Tuning a minibinder against Cardinium RelA

The target was the bifunctional (p)ppGpp synthase/hydrolase RelA from Cardinium, in a sequence that may represent a single domain: MCYQYRDIRVVQVKLADRLHNMRTLSARKPADQQRIAKETLTFYIPWGKSHKAPPQWLAEMQRICEGIIVKQL

The starting design was an 87-residue minibinder: MREYVVVPMFRRAARDIAEGRGELAREIRALLRRMGVVLVSLEDSAEEALAVARRRGPDVVRRDRSGLPTAAASPSDVVEVVVDLLQ

Backbone model:
Amino acid sequence: MCYQYRDIRVVQVKLADRLHNMRTLSARKPADQQRIAKETLTFYIPWGKSHKAPPQWLAEMQRICEGIIVKQL
Amino acid sequence: MREYVVVPMFRRAARDIAEGRGELAREIRALLRRMGVVLVSLEDSAEEALAVARRRGPDVVRRDRSGLPTAAASPSDVVEVVVDLLQ
Repeated sequence: MCYQYRDIRVVQVKLADRLHNMRTLSARKPADQQRIAKETLTFYIPWGKSHKAPPQWLAEMQRICEGIIVKQL
Repeated sequence: MREYVVVPMFRRAARDIAEGRGELAREIRALLRRMGVVLVSLEDSAEEALAVARRRGPDVVRRDRSGLPTAAASPSDVVEVVVDLLQ
């Protein structure tokens, strides 16, 4: 079932862009990886949930972000 | 109503998804299509993307002006993507 509001489908394009970038993030500098992971966790994942993004995309983004973000001891 | 939207994306991601470069990109493209979304072309400028979109004869052409954050970082990593919002 398609969303009736067309901006929601632009959301899916933006999430797809972000997901594919996350899959190829290992070549980026560690600081960039941390910044992108935090942005993904704090903005993109909640934004995707509120616009009915595919759950499997959000779950994969979550897993990648968690692998990048290092707990401080 | 046929609507095309010009969306800024990260160049490598847009290229991989639009061209189906690799299994993961093809899975994304297939899911987008099921949601009624097709990446039609990648252009270096919004003006070129709008021109391409208009030549295809949709009822509406617009730019995504959301200003949403991107991972892309530098301007040279950004491409303007003509997106067909299928009905």

The site was mostly helical. On the target, a stretch from Arg9 to Arg23 presented nonpolar Val10, Val13 and Ala16 among polar residues such as Lys14, Asp17 and His20, with Pro54 and Trp57 alongside. The binder met this surface with its first strand and first two helices, while its loops and other strands reached the margins.

Each trial made one substitution in the best design so far, called the incumbent. All structures and binding effects described here are computed estimates that would need testing by experiment.

The first trial made A13I in the binder's first helix, where alanine lay against target Asp17 and His20. Compared with the starting design, A13I was predicted to reduce affinity greatly, and it was discarded. The variant could not be placed reliably on the target, so its contacts were unknown. A branched side chain may have been too large for a space that suited a methyl group.

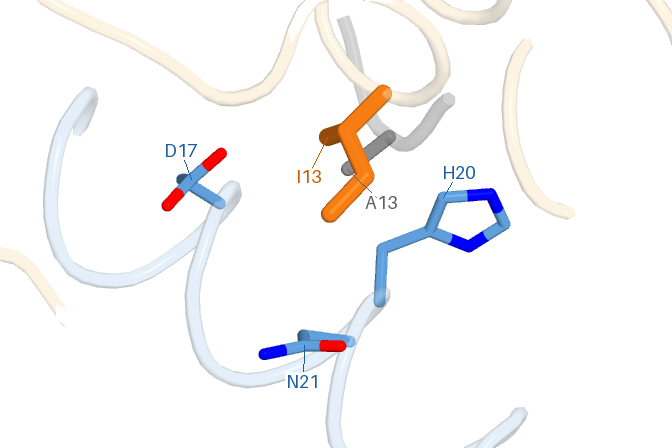
Binder substitution A13I is shown with the old side chain in gray, the new one in orange, and target Asp17, His20 and Asn21 in blue. Here and below, any dashes link polar atoms that lie close in one sampled model; the text counts only contacts that most of the models share.

The second trial made M35A in the binder's second helix, where methionine rested on target Gln12, Pro54 and Trp57. The prediction classed this mutant as affinity-reducing, and the incumbent stood. Alanine only grazed target Arg9 and Gln12, and binder Ile17 left target Ala16, although binder Ala71 gained a backbone hydrogen bond to target Arg35. The long methionine side chain was probably needed to reach the nonpolar proline and tryptophan rings.

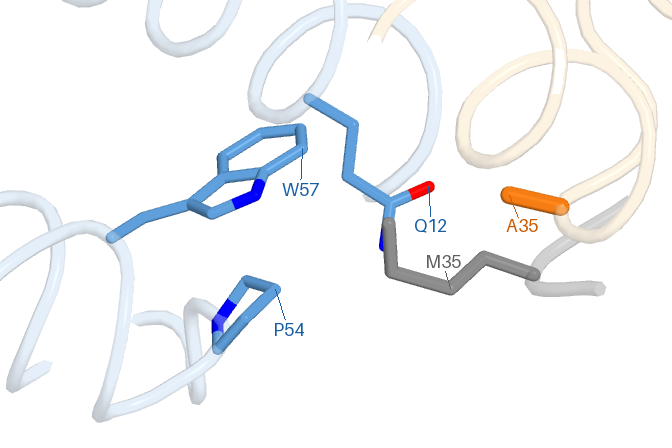
Binder substitution M35A is shown with target Gln12, Pro54 and Trp57.

The third trial made L85F in the binder's fourth strand, where leucine touched target Arg9. Weaker binding was computed, so leucine stayed. Phenylalanine reached target Val10 as well as Arg9, but the backbone hydrogen bond from binder Gly36 to target Arg9 disappeared. The ring may have disturbed the arginine's position at a cost greater than the added packing repaid.

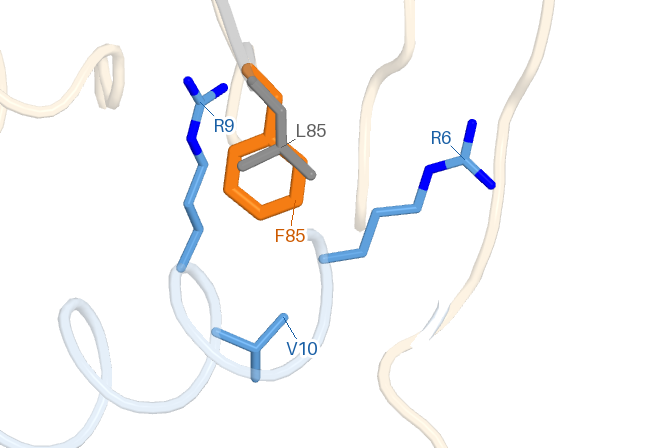
Binder substitution L85F is shown with target Arg6, Arg9 and Val10.

The fourth trial made D16S in the binder's first helix, where aspartate lay against target His20 and formed a hydrogen bond with it. The predicted verdict was a severely impaired binder, and the substitution was dropped. No dependable model of the complex emerged. Serine can also form hydrogen bonds, but it is shorter and uncharged, and it probably could not replace the carboxylate as a partner for histidine.

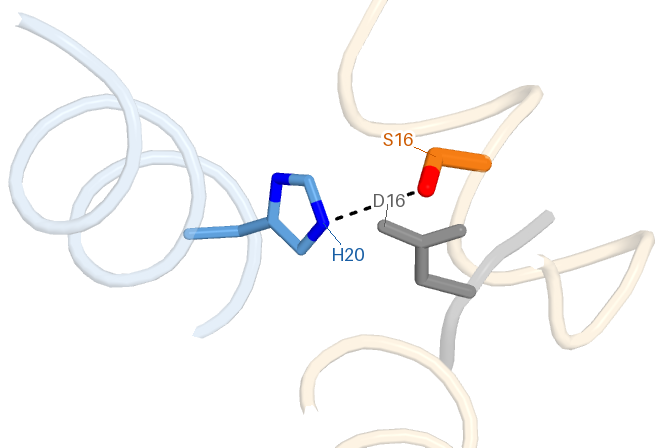
Binder substitution D16S is shown with target His20.

The fifth trial made P58A in a binder loop, where proline had no consistent contact with the target. Introducing P58A raised the predicted affinity, and this variant became the incumbent. Alanine had no consistent contact either, so the interface did not explain the gain. Proline restricts the backbone, and removing it might have let the loop settle more favorably.

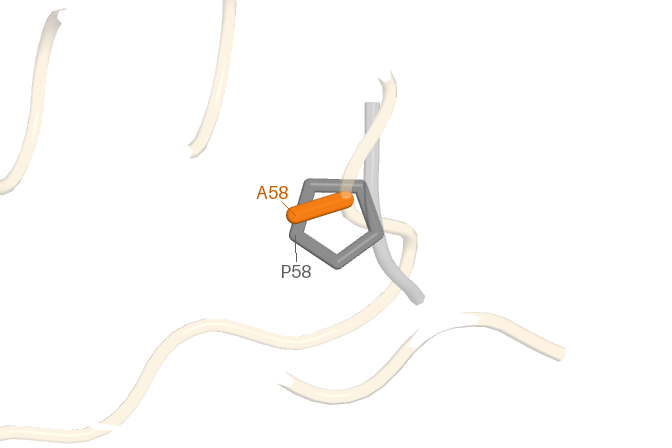
Binder substitution P58A is shown, with no target residue near enough to be drawn.

The sixth trial made Q87V at the binder's C terminus, where glutamine brushed target Arg9. With Q87V introduced, the modelled affinity fell, and the incumbent was retained. Valine made no lasting contact with the target. Binder Pro69 and Ala71 gained backbone hydrogen bonds to target Tyr44 and Arg28, respectively, but binder Met35 lost one to target Arg9, and binder Phe10 and Leu85 lost some packing. A polar residue may have better suited this chain end beside an arginine.

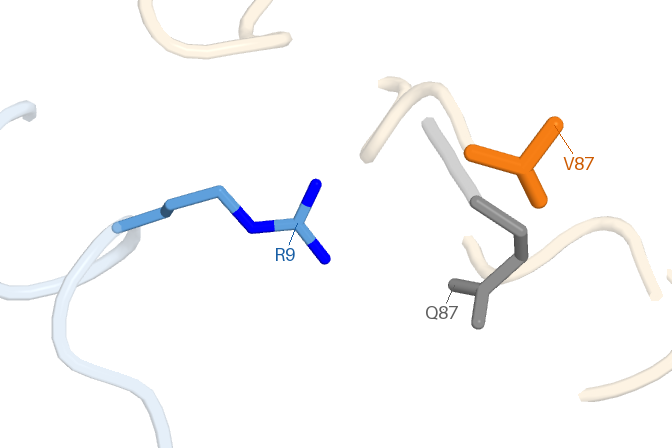
Binder substitution Q87V is shown with target Arg9.

The seventh trial made L32W in the binder's second helix, where leucine nestled against target Gln12, Val13 and Trp57. Relative to the incumbent, L32W was predicted to reduce affinity sharply, and it was rejected. The bound arrangement was too uncertain to read. Leucine presumably filled this largely nonpolar space already, leaving too little room for an indole ring.

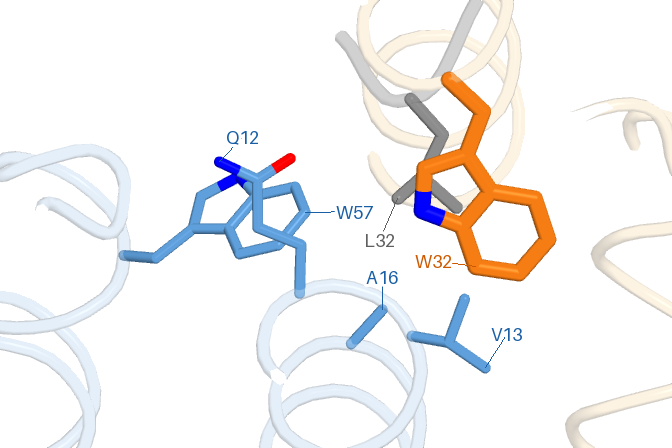
Binder substitution L32W is shown with target Gln12, Val13, Ala16 and Trp57.

The eighth trial made A13E, replacing the binder's first-helix alanine that touched target Asp17 and His20. The mutant was classed as strongly affinity-reducing in the prediction and was set aside. Glutamate lay against target His20 and Asn21, hydrogen bonded to the latter and formed a salt bridge with target Arg28, but it also brought negative charge close to target Asp17. Among other shifts, binder Arg12 approached the similarly charged target Arg28, and binder Ile28 and Leu31 parted from target Trp57 and Pro54, respectively. Since uncharged isoleucine had also fared badly here, crowding was the likely common cause, with repulsion perhaps adding to it.

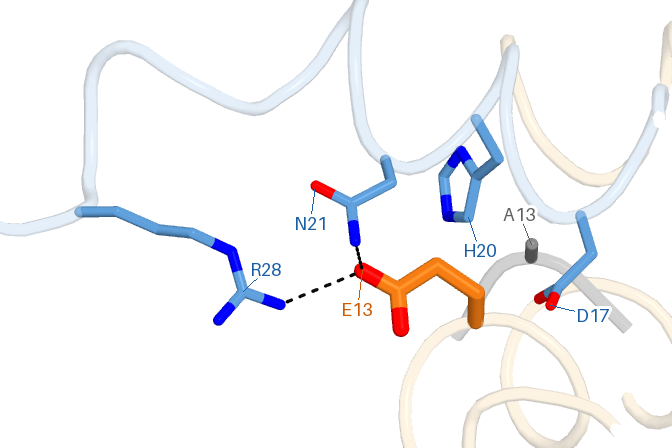
Binder substitution A13E is shown with target Asp17, His20, Asn21 and Arg28.

The ninth trial made T70R in a binder loop, where threonine formed a hydrogen bond with target Glu39. Essentially unaltered binding was computed, and threonine was kept. Arginine made a salt bridge with the same glutamate, and binder Asp64 gained packing against target Lys14. The cost of desolvating and ordering a long, charged side chain may have cancelled the added attraction.

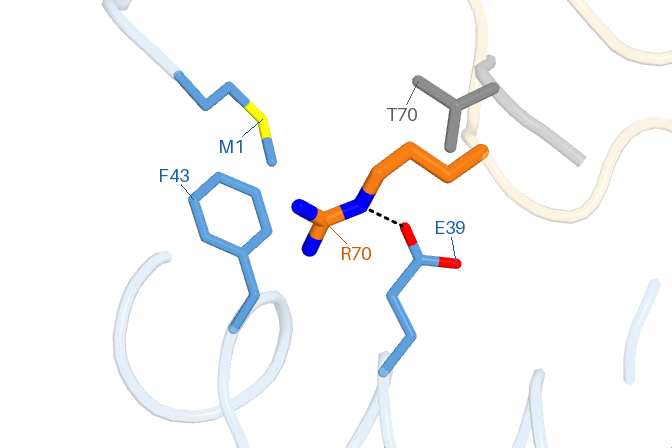
Binder substitution T70R is shown with target Met1, Glu39 and Phe43.

The tenth trial made L86E in the binder's terminal loop, where leucine had a backbone hydrogen bond to target Arg9. The computed verdict was a greatly impaired binder, leaving the incumbent in place. Despite its complementary charge, glutamate scarcely reached the arginine, and the hydrogen bond was gone. Some contacts appeared elsewhere, but binder Met35 lost its backbone bond to target Arg9, while binder Phe10 and Leu32 lost packing against target Asp17 and Val13, respectively. Leucine may have helped hold the local backbone in position.

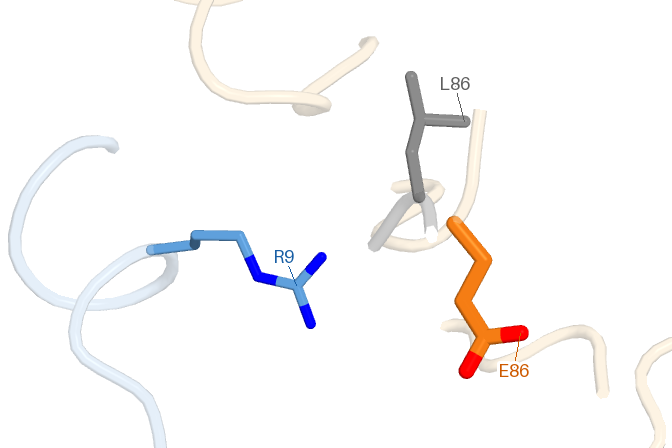
Binder substitution L86E is shown with target Arg9.

The eleventh trial made L86W, replacing the same binder leucine with its backbone bond to target Arg9. Introducing L86W lowered the predicted affinity, and leucine again stayed. Tryptophan preserved that bond, which might explain the smaller penalty, but binder Phe10, Leu32 and Met35 suffered the same losses as with glutamate. Together, the two variants suggested that a medium-sized aliphatic side chain seated the binder better than a charged or bulky one.

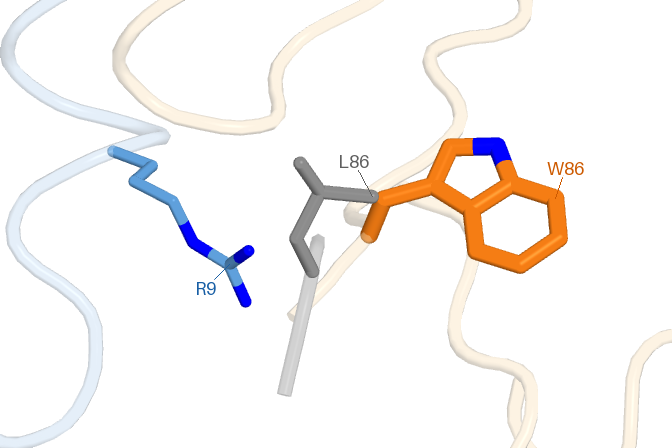
Binder substitution L86W is shown with target Arg9.

The twelfth trial made V7F in the binder's first strand, where valine touched target Lys14. With V7F introduced, the expected affinity fell steeply, and the variant was discarded. Phenylalanine spread across target Val10, Val13 and Lys14. Binder Ile28 moved from target His20 to Ala16, which binder Ile17 no longer touched. The ring probably won its extra contacts by shifting the binder into a poorer overall fit.

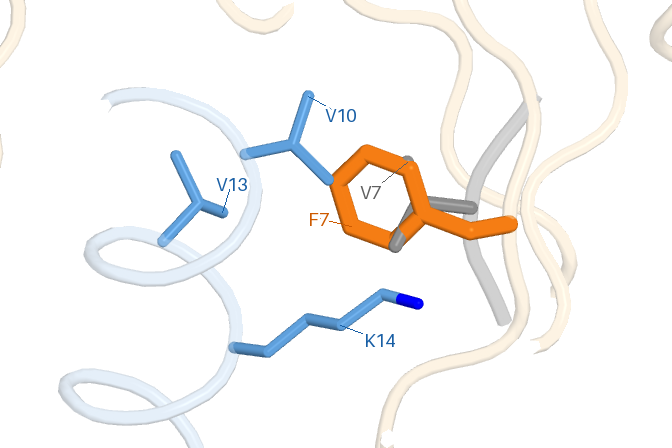
Binder substitution V7F is shown with target Val10, Val13 and Lys14, with the old binder laid onto the new pose.

The thirteenth trial made M9F in the same binder strand, where methionine lay over target Val13 and Asp17. Against the incumbent, M9F was predicted to reduce affinity greatly, and it was not adopted. Phenylalanine touched the same residues, and binder Ile28 and Val37 gained packing, while binder Met35 lost its backbone bond to target Arg9. These changes hardly explained so large a penalty, though a rigid ring may have fitted less well than flexible methionine.

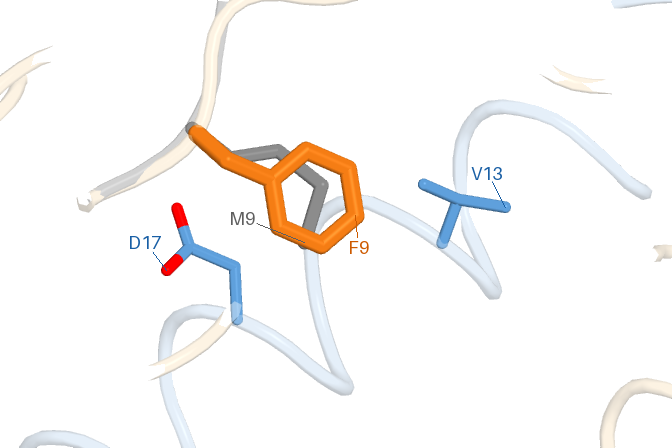
Binder substitution M9F is shown with target Val13 and Asp17.

The fourteenth trial made L24E in the binder's second helix, where leucine rested against target Arg23 and made a backbone hydrogen bond to it. The prediction classed this mutant as affinity-enhancing, and L24E joined P58A in the incumbent. Glutamate still lay along the arginine, now with a salt bridge in place of the backbone bond. Binder Ala71 gained a backbone hydrogen bond to target Arg28, and binder Phe10 lost packing against target Asp17. Pairing the charges while keeping side-chain contact apparently outweighed any repulsion from nearby target Glu60.

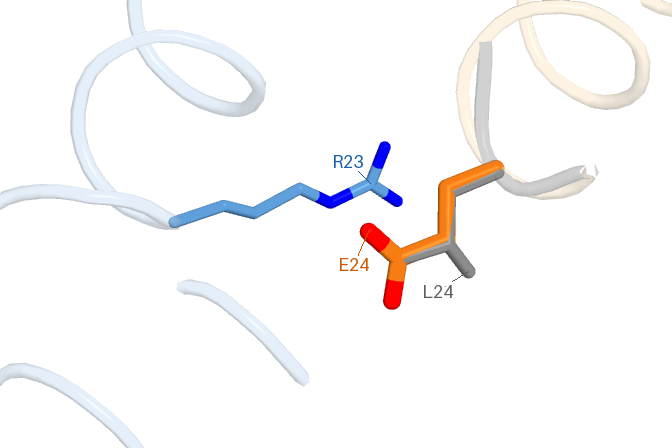
Binder substitution L24E is shown with target Arg23.

The fifteenth trial made A13E in the new incumbent, where the binder's alanine touched target His20. Weaker binding was computed, and alanine remained. Glutamate contacted target Asn21 and again sat near target Asp17, this time without a salt bridge. Binder Met35 gained contact with target Trp57, but binder Ala71 lost its backbone bond to target Arg28. The result supported the inference that this position had little room to spare.

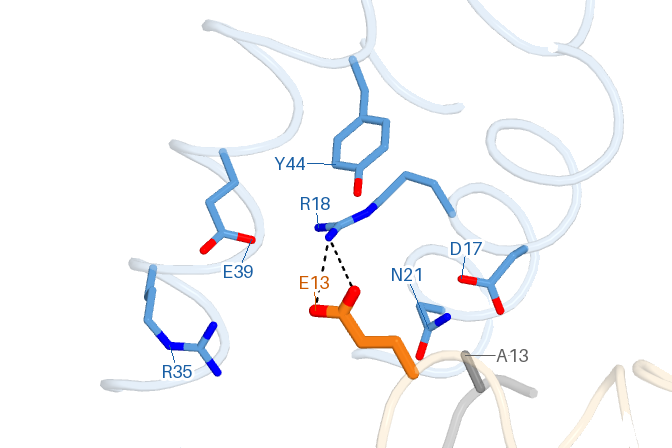
Binder substitution A13E is shown with target Asp17, Arg18, Asn21, Arg35, Glu39 and Tyr44, with the old binder laid onto the new pose.

The sixteenth trial made S66D in a binder loop, where serine touched and hydrogen bonded to target Tyr5. The predicted verdict was a roughly equivalent binder, so the incumbent stood. Aspartate gave up the tyrosine and only skimmed target Lys14, while binder Leu68 lost contact with target Trp47. These loop contacts may have contributed little, or a loose attraction to the lysine may have offset their loss.

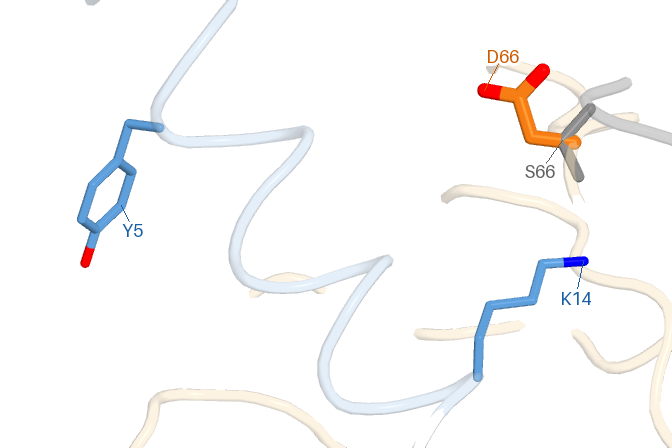
Binder substitution S66D is shown with target Tyr5 and Lys14.

The best design overall carried P58A/L24E. Its interface was modelled with confidence, and it was predicted to bind far better than the starting design. Its sequence was: MREYVVVPMFRRAARDIAEGRGEEAREIRALLRRMGVVLVSLEDSAEEALAVARRRGADVVRRDRSGLPTAAASPSDVVEVVVDLLQ

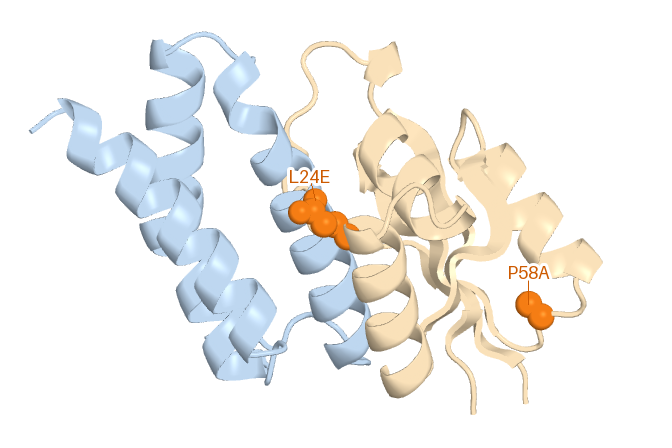
The final complex is shown with the target in pale blue, the binder in pale orange, and the side chains changed by P58A/L24E as orange spheres.

For this target, the predictions favored a closely fitted nonpolar center. On the binder, that meant compact Val7 and flexible Met9 along the target helix bearing Val13 and Asp17, with Leu32 and the long Met35 covering the patch around target Gln12, Pro54 and Trp57. Beside target His20, they favored a very small side chain at binder position 13 and a hydrogen-bonding aspartate at position 16. Around target Arg9, where binder Gly36 and Leu86 made backbone hydrogen bonds, they favored keeping binder Leu85, Leu86 and Gln87.

The predicted gains came from glutamate at binder position 24, paired with target Arg23, and from alanine at binder position 58, away from the interface. Binder positions 66 and 70 tolerated the charged residues tried without benefit. The changes to avoid, according to the predictions, were aromatic rings at binder positions 7, 9, 32, 85 and 86, enlargement at 13, shortening at 16 or 35, glutamate at 86 and valine at 87.